How can a helical binder grip a site made mostly of loops, where oily side chains lie among charged groups and exposed backbone? It has to cover the former while replacing the water that surrounds the latter. An 89-residue minibinder faces this problem on the DNA polymerase beta subunit from unclassified Mycoplasmatales.

The target sequence, possibly a single domain: MNLQLEEKHWKIVHQILSKYPYKFYAYGSRVKGNASKFSDLDLCYREEVPLSTISQIREEFIESNLPFEVELVNWKHMRPRFRELIKEDLTRLD

The starting binder: SERRELRHAKRVLRFLVERLARRARRLRAGNPSEELREQARATLSHILEAAIEFPHFGGFIEQLRAVGSLEAAEAFVRDLGRAVERALQ

Folding the sequences together gives this model.
């Protein structure tokens, strides 16, 4: 997995996301390799996920020990030019 | 740019301080779990790491002074940190 993220932080991210039957993808600085410890983690999803579930996932990240903010965005709401820009960088989180 | 880095440092500090404030309130509510205690310790550690990571932290603090009462803000953060540390005993 091509993601600039400490193992202890990856375990937290995986523990939160693995509780949900949806696919999540990383993009941005942590995929490009120019992130710092406090850089945001940029995530997106492509499936239909209930808004209440998205709110719950966001709350779990807020209440976690991750030292950075996690952004969770619906792929379908991204601008088409932005999707083209990041399409090759999307890294599936298993 | 240096201006963009300062904005990022401010966002990071605000995020961590707000997290600390929430955890301190829960510690004061009584009967804190060991997990909550560890979360509070981790937040304090992350604030210290951020202070080291961002070389313009002094300038960031000065900007906070320019927009409000820094003495009250500093006292609040210090009192909150001491309260959290006391609760972790």
């Amino acid at each position: 997995m091509n993601l600039q993220l400490e193992e202890k932080h990856w375990k937290i991210v995986h523990q939160i996301l693995s509780k949900y039957p949806y696919k999540f993808y990383a993009y941005g600085s942590r995929v490009k390799g120019n992130a710092s410890k406090f850089s945001d983690l940029d995530l997106c999803y492509r499936e239909e996920v209930p808004l209440s579930t998205i709110s719950q996932i966001r709350e779990e990240f807020i209440e976690s020990n991750l030292p950075f903010e996690v952004e969770l965005v619906n792929w379908k709401h991204m601008r088409p030019r932005f999707r083209e820009l990041i399409k090759e960088d999307l890294t599936r989180l298993d | 740019s240096e201006r963009r880095e300062l904005r990022h440092a401010k966002r990071v500090l605000r995020f961590l301080v707000e997290r600390l404030a929430r955890r301190a309130r829960r510690l004061r509510a009584g009967n804190p779990s060991e997990e909550l205690r560890e979360q509070a310790r981790a937040t304090l550690s992350h604030i210290l790491e951020a202070a080291i990571e961002f070389p313009h932290f002094g300038g960031f603090i000065e900007q906070l002074r320019a927009v409000g009462s820094l003495e009250a803000a500093e006292a609040f953060v210090r009192d909150l940190g001491r309260a959290v540390e006391r609760a972790l005993q």

All structures and effects on binding here come from computed models of the complex, not from measurement. Every mutation is in the binder, and each variant is compared with its parent, the best design so far.

## Variant 1

Binder Arg26 forms a salt bridge with target Glu63, whose backbone hydrogen-bonds to binder Gln39. True or false: R26Y with Q39T would outperform the parent?

False, it is predicted to underperform. Tyr26 only grazes Glu63, and Thr39 rests against target Asn65. Losing the charge pair is a plausible cost.

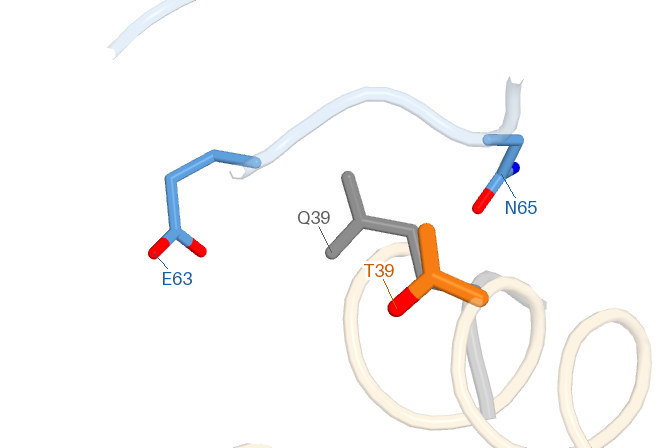
Q39T near target Glu63 and Asn65, with the old side chain gray, the new one orange and target residues blue. Throughout, dashed lines are the polar contacts of just the one model drawn; only those that persist from model to model count as bonds in the text.

## Variant 2

Binder Leu16 brushes target Phe38 and Pro67, while Arg19 hydrogen-bonds to the target backbone at Ile62, Ser64 and Leu66. Does L16V with R19L favour or disfavour binding?

It strongly disfavours predicted binding, and no reliable complex emerges. Leucine's side chain cannot donate hydrogen bonds, which probably leaves that backbone unanchored.

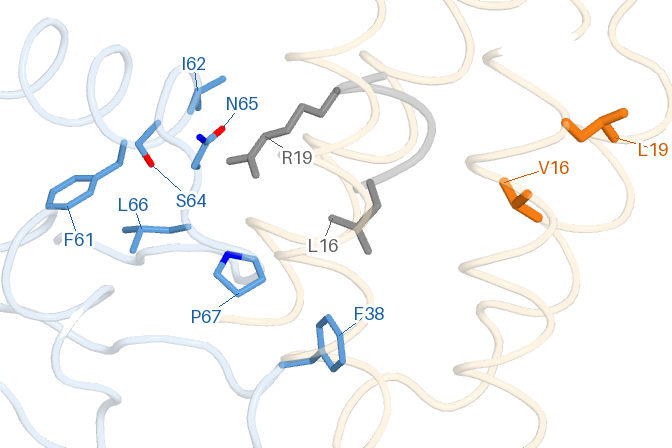
R19L and L16V on the parent's pose, near target Phe38, Ser64 and Pro67.

## Variant 3

Binder Arg19 and Gln39 bond to the target backbone, and Glu53 lies against target Phe38. Is a variant with R19H, Q39E and E53D at least as good as the parent?

No, it is predicted to fall far short, with no dependable placement. Histidine may be too short to replace arginine, and Glu39 may repel target Glu63.

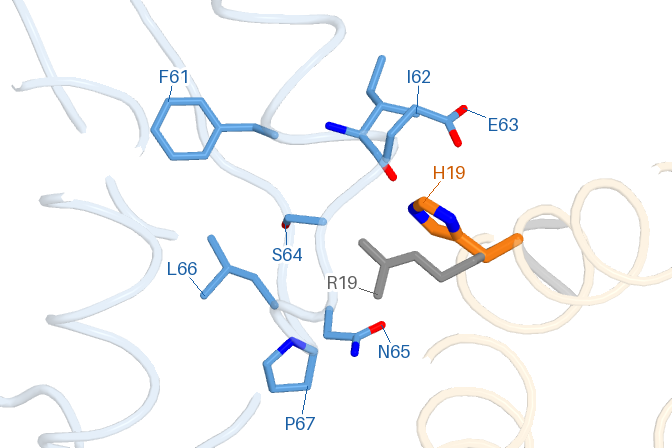
R19H on the parent's pose, near target Ile62, Ser64 and Leu66.

## Variant 4

Binder His8 skims target Ser36, Phe38 and Ser39, and Ala42 just reaches target Asn65. True or false: H8F with A42I would beat the parent?

True, it is predicted to bind better and becomes the parent. Phe8 settles against Phe38 and Ser39, and Ile42 against Asn65, although binder Gln39 loses its backbone bond. Larger nonpolar side chains probably fill the interface better, but neither mutation can be credited alone.

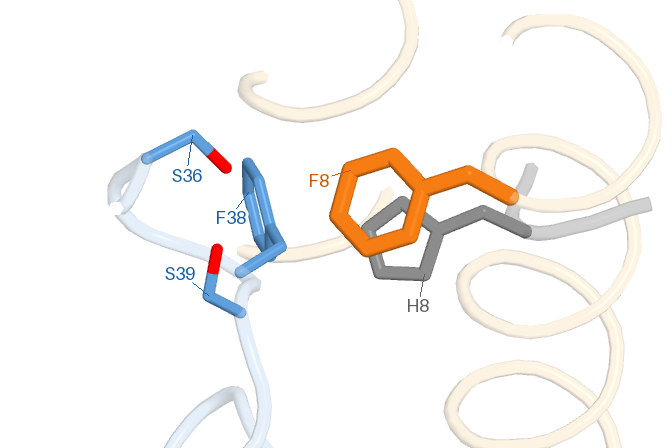
H8F beside target Ser36, Phe38 and Ser39.

## Variant 5

Binder Phe8 and Val12 both meet target Phe38, while Arg19 holds the target backbone. Do F8M, V12P and R19D together help or hinder binding?

They greatly hinder modelled binding, leaving the binder's position uncertain. Proline likely disrupts the first helix, and aspartate is a poor partner for backbone carbonyl oxygens.

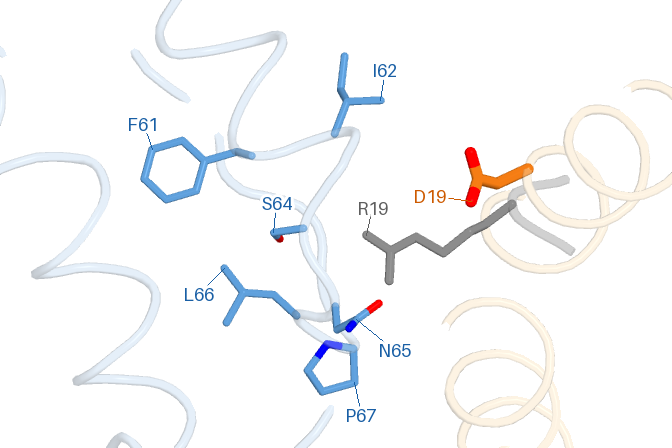
R19D on the parent's pose, near target Ile62, Ser64 and Leu66.

## Variant 6

R19V replaces the same backbone-binding arginine, and E53D shortens a side chain touching target Phe38. Does this variant meet the parent's standard?

No, it is computed to fall far below it, without a convincing complex. Valine offers no side-chain hydrogen bonds, a likely problem, though E53D may contribute.

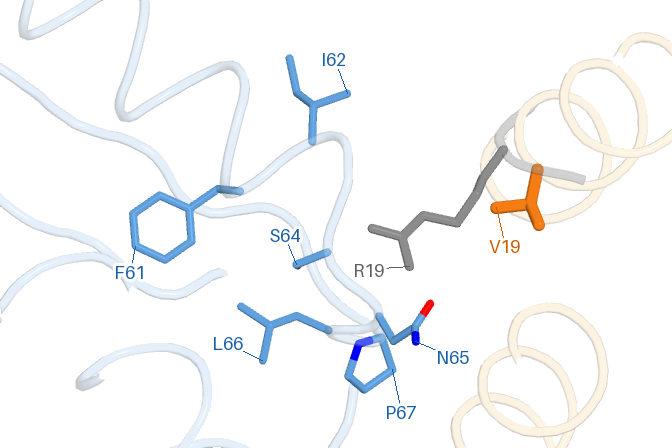
R19V on the parent's pose, near target Ile62, Ser64 and Leu66.

## Variant 7

One turn from binder Arg19, Arg23 hydrogen-bonds to target Asn65 and the backbone of Glu63 and Ser64. True or false: R19L with R23D would outperform the parent?

False, it is expected to do far worse, and no trustworthy arrangement appears. Removing both arginines probably strips this loop of hydrogen-bond donors while putting negative charge near Glu63.

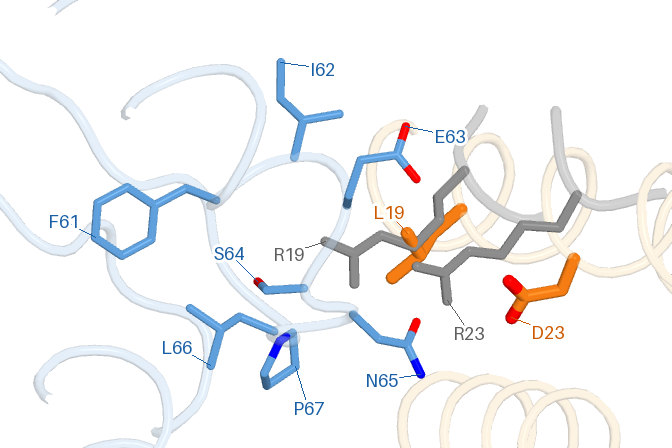
R19L and R23D beside target residues Phe61 through Pro67.

## Variant 8

Binder Arg19 bonds to target Ile62, Ser64 and Leu66, whereas binder Ser45 has no lasting contact. Does R19Q with S45E favour or disfavour binding?

It does neither: predicted binding is about the same, and the parent stays. Gln19 keeps the backbone bonds to Ser64 and Leu66, Glu45 remains unengaged, and binder Phe15 and Leu16 close onto target Pro67. A neutral donor apparently can serve at position 19.

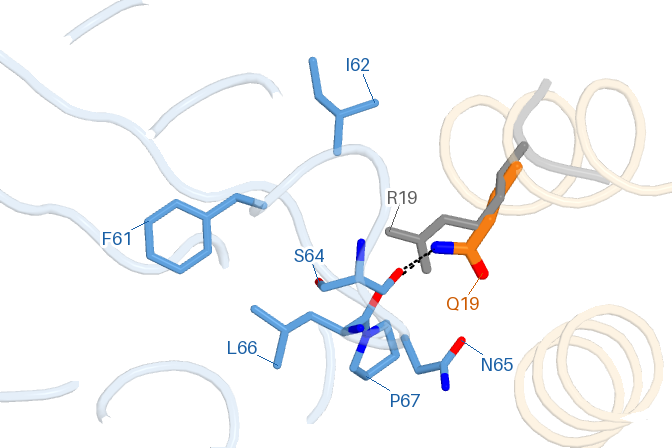
R19Q beside target Ile62, Ser64, Leu66 and Pro67.

## Variant 9

Binder Val12, Ala50 and Glu53 surround target Phe38. Can a variant with V12G, A50G and E53T at least match the parent?

No, it is predicted to fall far short. The glycines scarcely reach Phe38, and binder Thr53 and Phe8 lose hold of it, although Leu16 gains contact with target Pro67. The ring's pocket appears dismantled, and glycine may also loosen the helices.

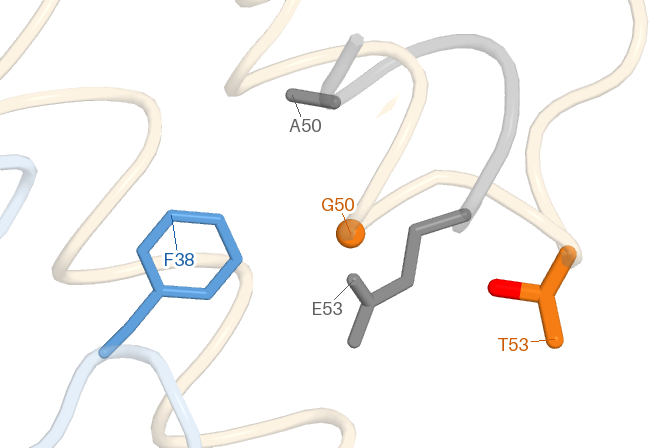
E53T and A50G around target Phe38, with the parent laid onto the variant's pose.

## Variant 10

Binder Leu16, Ala50 and Glu53 all press against target Phe38. True or false: L16Y, A50R and E53R together would improve on the parent?

False, modelled binding is far worse, with no credible placement. These bulky replacements probably crowd the space that Phe38 needs.

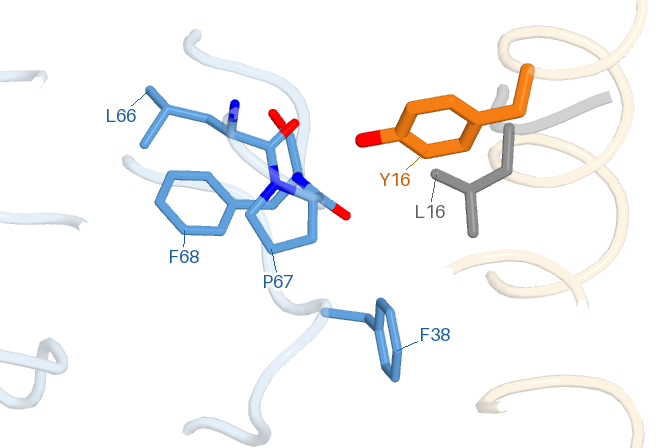
L16Y on the parent's pose, near target Phe38 and Pro67.

## Variant 11

Binder Phe15 lies against target Phe68 and Glu69, and binder His46 against target Pro67. Binder Glu74 has no steady partner on the target. Do F15R, H46E and E74R help or hurt binding?

They badly hurt predicted binding, and the complex is left uncertain. Charges at positions 15 and 46 are probably costly to bury where rings fit before.

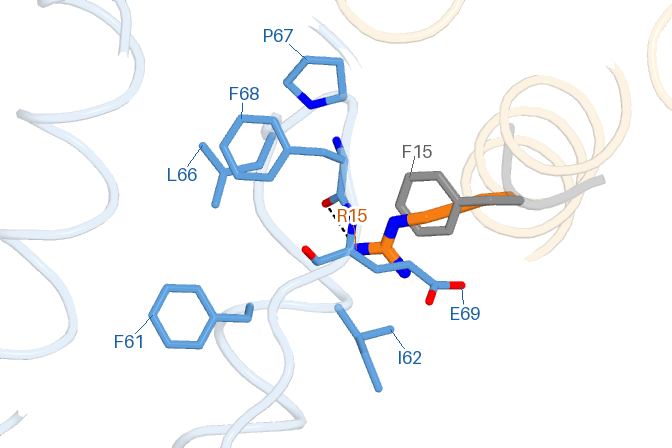
F15R beside target Pro67, Phe68 and Glu69.

## Variant 12

Binder Phe15 and His46 cover the target's Pro67 to Glu69 stretch, and Glu49 forms a salt bridge with target Lys37. Does a variant with F15N, H46L and E49L clear the parent's bar?

No, it is predicted to miss widely, without a reliable pose. Losing both rings and a charge pair is the likely cause, though their shares cannot be separated.

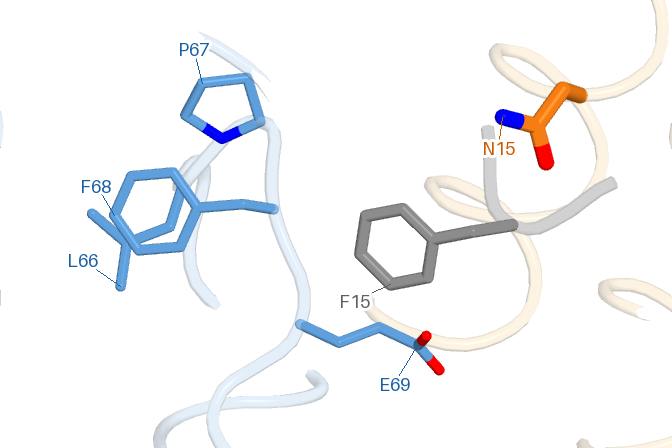
F15N on the parent's pose, near target Pro67, Phe68 and Glu69.

## Variant 13

H46Q and E49H replace the binder's partners for target Pro67 and Lys37, leaving Phe15 in place. True or false: this variant would outperform the parent?

False, it is computed to do far worse, with no settled placement. This suggests that the histidine ring, the salt bridge or both matter even with Phe15 present.

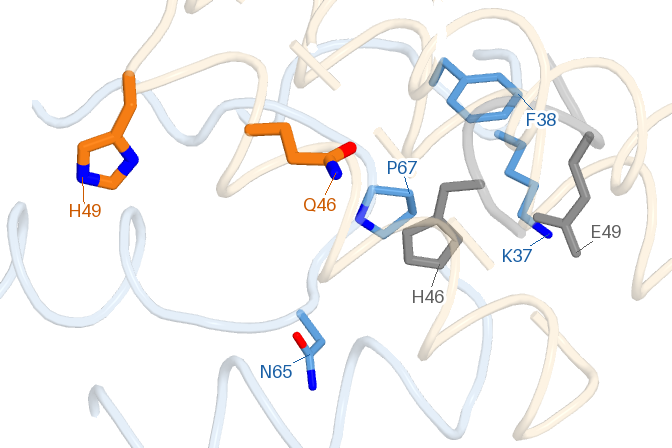
H46Q and E49H on the parent's pose, near target Lys37 and Pro67.

## Variant 14

Binder Phe8 rests on target Phe38 and Ser39, and Ile42 on target Asn65. Does F8Y with I42E favour or disfavour binding?

It strongly disfavours predicted binding. Tyr8 trades its packing for a hydrogen bond to the Ser39 backbone, Glu42 both touches and hydrogen-bonds to Asn65, and binder Leu16 meets target Pro67. The new bonds may not repay the lost packing and the cost of taking polar groups out of water.

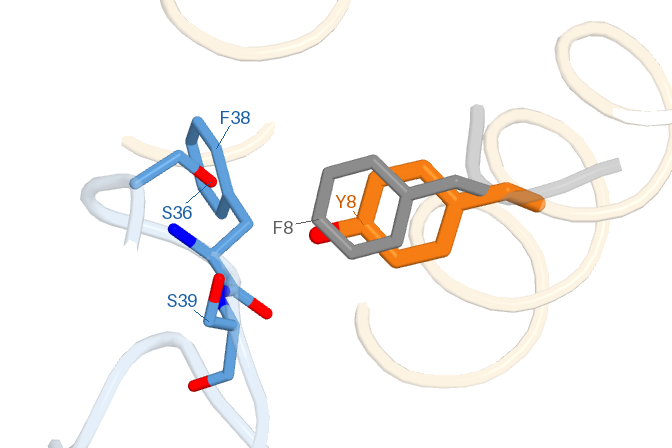
F8Y beside target Ser36, Phe38 and Ser39.

## Variant 15

Binder Phe15 contacts target Phe68 and Glu69, while Arg22 grazes target Ile62. Is F15Y with R22V at least as good as the parent?

No, its predicted binding falls short. Tyr15 keeps the same partners, Val22 has no lasting contact, and binder Leu16 gains target Pro67. These contacts do not clearly explain the decline.

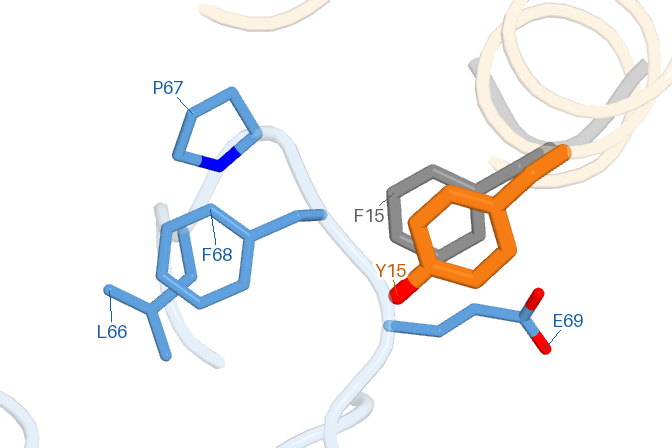
F15Y beside target Pro67, Phe68 and Glu69.

## Variant 16

Binder Ile42 sits against target Asn65, and Ala50 against target Phe38. True or false: I42H with A50W would beat the parent?

False, it is expected to bind far worse, and no dependable complex emerges. Tryptophan probably overfills the space beside Phe38, though His42 may share the blame.

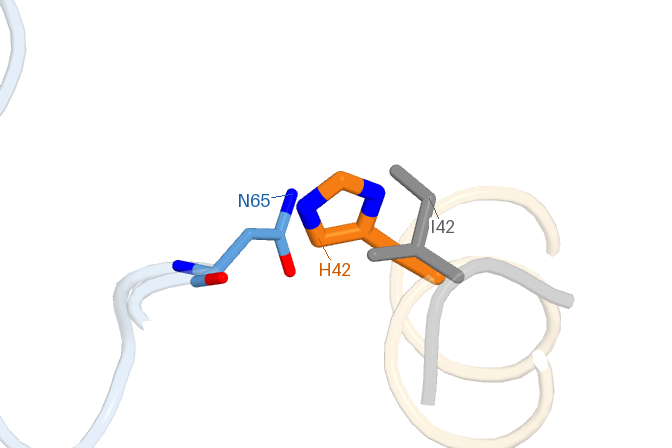
I42H on the parent's pose, near target Asn65.

## Variant 17

Binder Arg11 forms a salt bridge with target Asp40, and Arg19 bonds to the target backbone. Does R11K with R19N help or hinder binding?

It hinders modelled binding. Lys11 pairs with target Asp40 and Glu69, and binder Leu16 gains target Pro67, but Asn19 only brushes target Ile62 and Leu66. Asparagine, one carbon shorter than glutamine, probably lacks the reach for those backbone bonds.

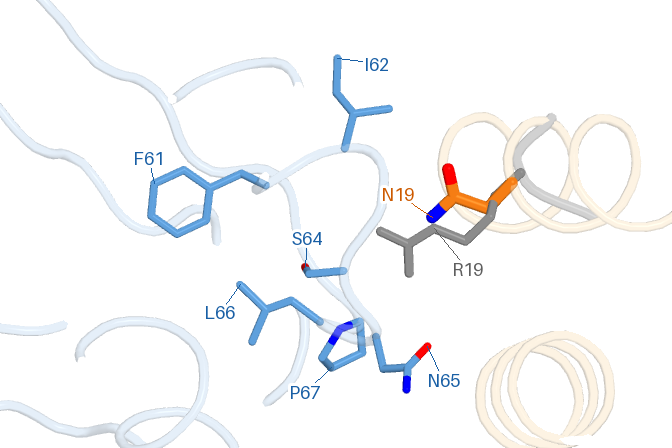
R19N beside target Ile62, Ser64 and Leu66.

## Variant 18

Binder Arg19 holds the backbone of target Ile62, Ser64 and Leu66, while binder Ala51 and His56 make no sustained contact. Does a variant with R19Q, A51L and H56R clear the parent's bar?

Yes, it is predicted to surpass it by far, and becomes the parent. Gln19 bonds to Ser64 and Leu66, binder Arg22 takes over the Ile62 backbone, and binder Phe15 and Leu16 close onto target Pro67. Neither Leu51 nor Arg56 engages the target. Since R19Q only ties when paired with S45E, these two may help indirectly, perhaps by steadying the fold, but no variant isolates the cause.

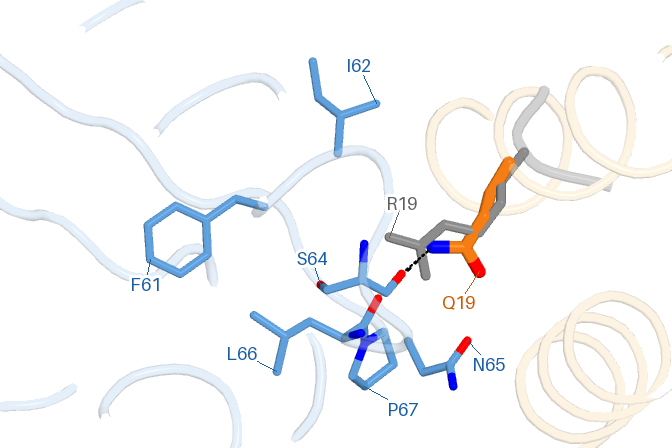
R19Q beside target Ile62, Ser64, Leu66 and Pro67.

## Variant 19

Binder Val12 touches target Phe38, Phe15 spans target Pro67 to Glu69, and His46 also meets Pro67. True or false: V12Q, F15W and H46K together would outperform the parent?

False, predicted binding is far worse, with no convincing placement. A larger ring and new polar or charged groups probably fit this closely packed region poorly.

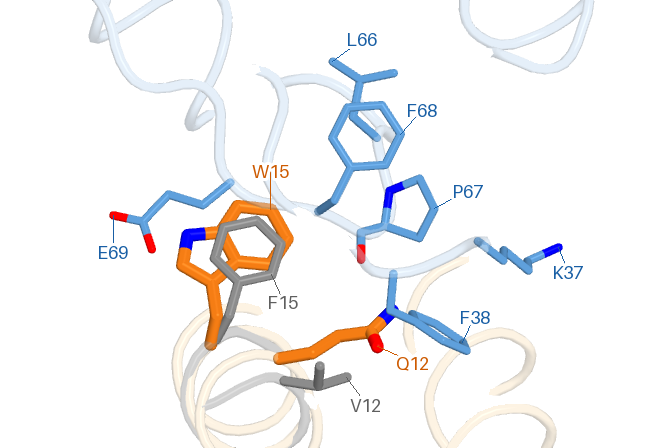
F15W and V12Q on the parent's pose, near target Phe38, Pro67 and Phe68.

## What the target wants

The best design is variant 18, which carries H8F, R19Q, A42I, A51L and H56R and is predicted to bind far better than the start.

Its sequence: SERRELRFAKRVLRFLVEQLARRARRLRAGNPSEELREQARITLSHILEALIEFPRFGGFIEQLRAVGSLEAAEAFVRDLGRAVERALQ

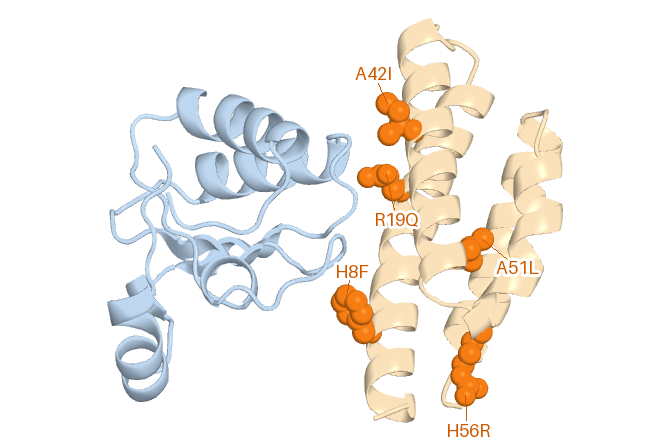
The final complex, with the target pale blue, the binder pale orange and side chains that differ from the start as orange spheres.

The predictions favour a snug, largely nonpolar centre. Binder Phe8, Val12, Leu16 and a small Ala50 enclose target Phe38. Binder Phe15, Leu16 and His46 cover target Pro67, and Ile42 lies against target Asn65.

Along the target backbone from Ile62 to Leu66, they favour long hydrogen-bond donors: glutamine or arginine at binder position 19, supported by Arg22 and Arg23. Complementary charges complete the interface, with binder Arg11 facing target Asp40, Glu69 and Glu71, Arg26 facing target Glu63, and Glu49 facing target Lys37.

Because the mutations come in groups, rules for single positions remain inferences. The predictions argue against short or nonpolar side chains at 19, glycine or proline in the contact helices, bulk at 50, and trading close packing at 8, 12, 15, 42 or 46 for more polar or charged groups.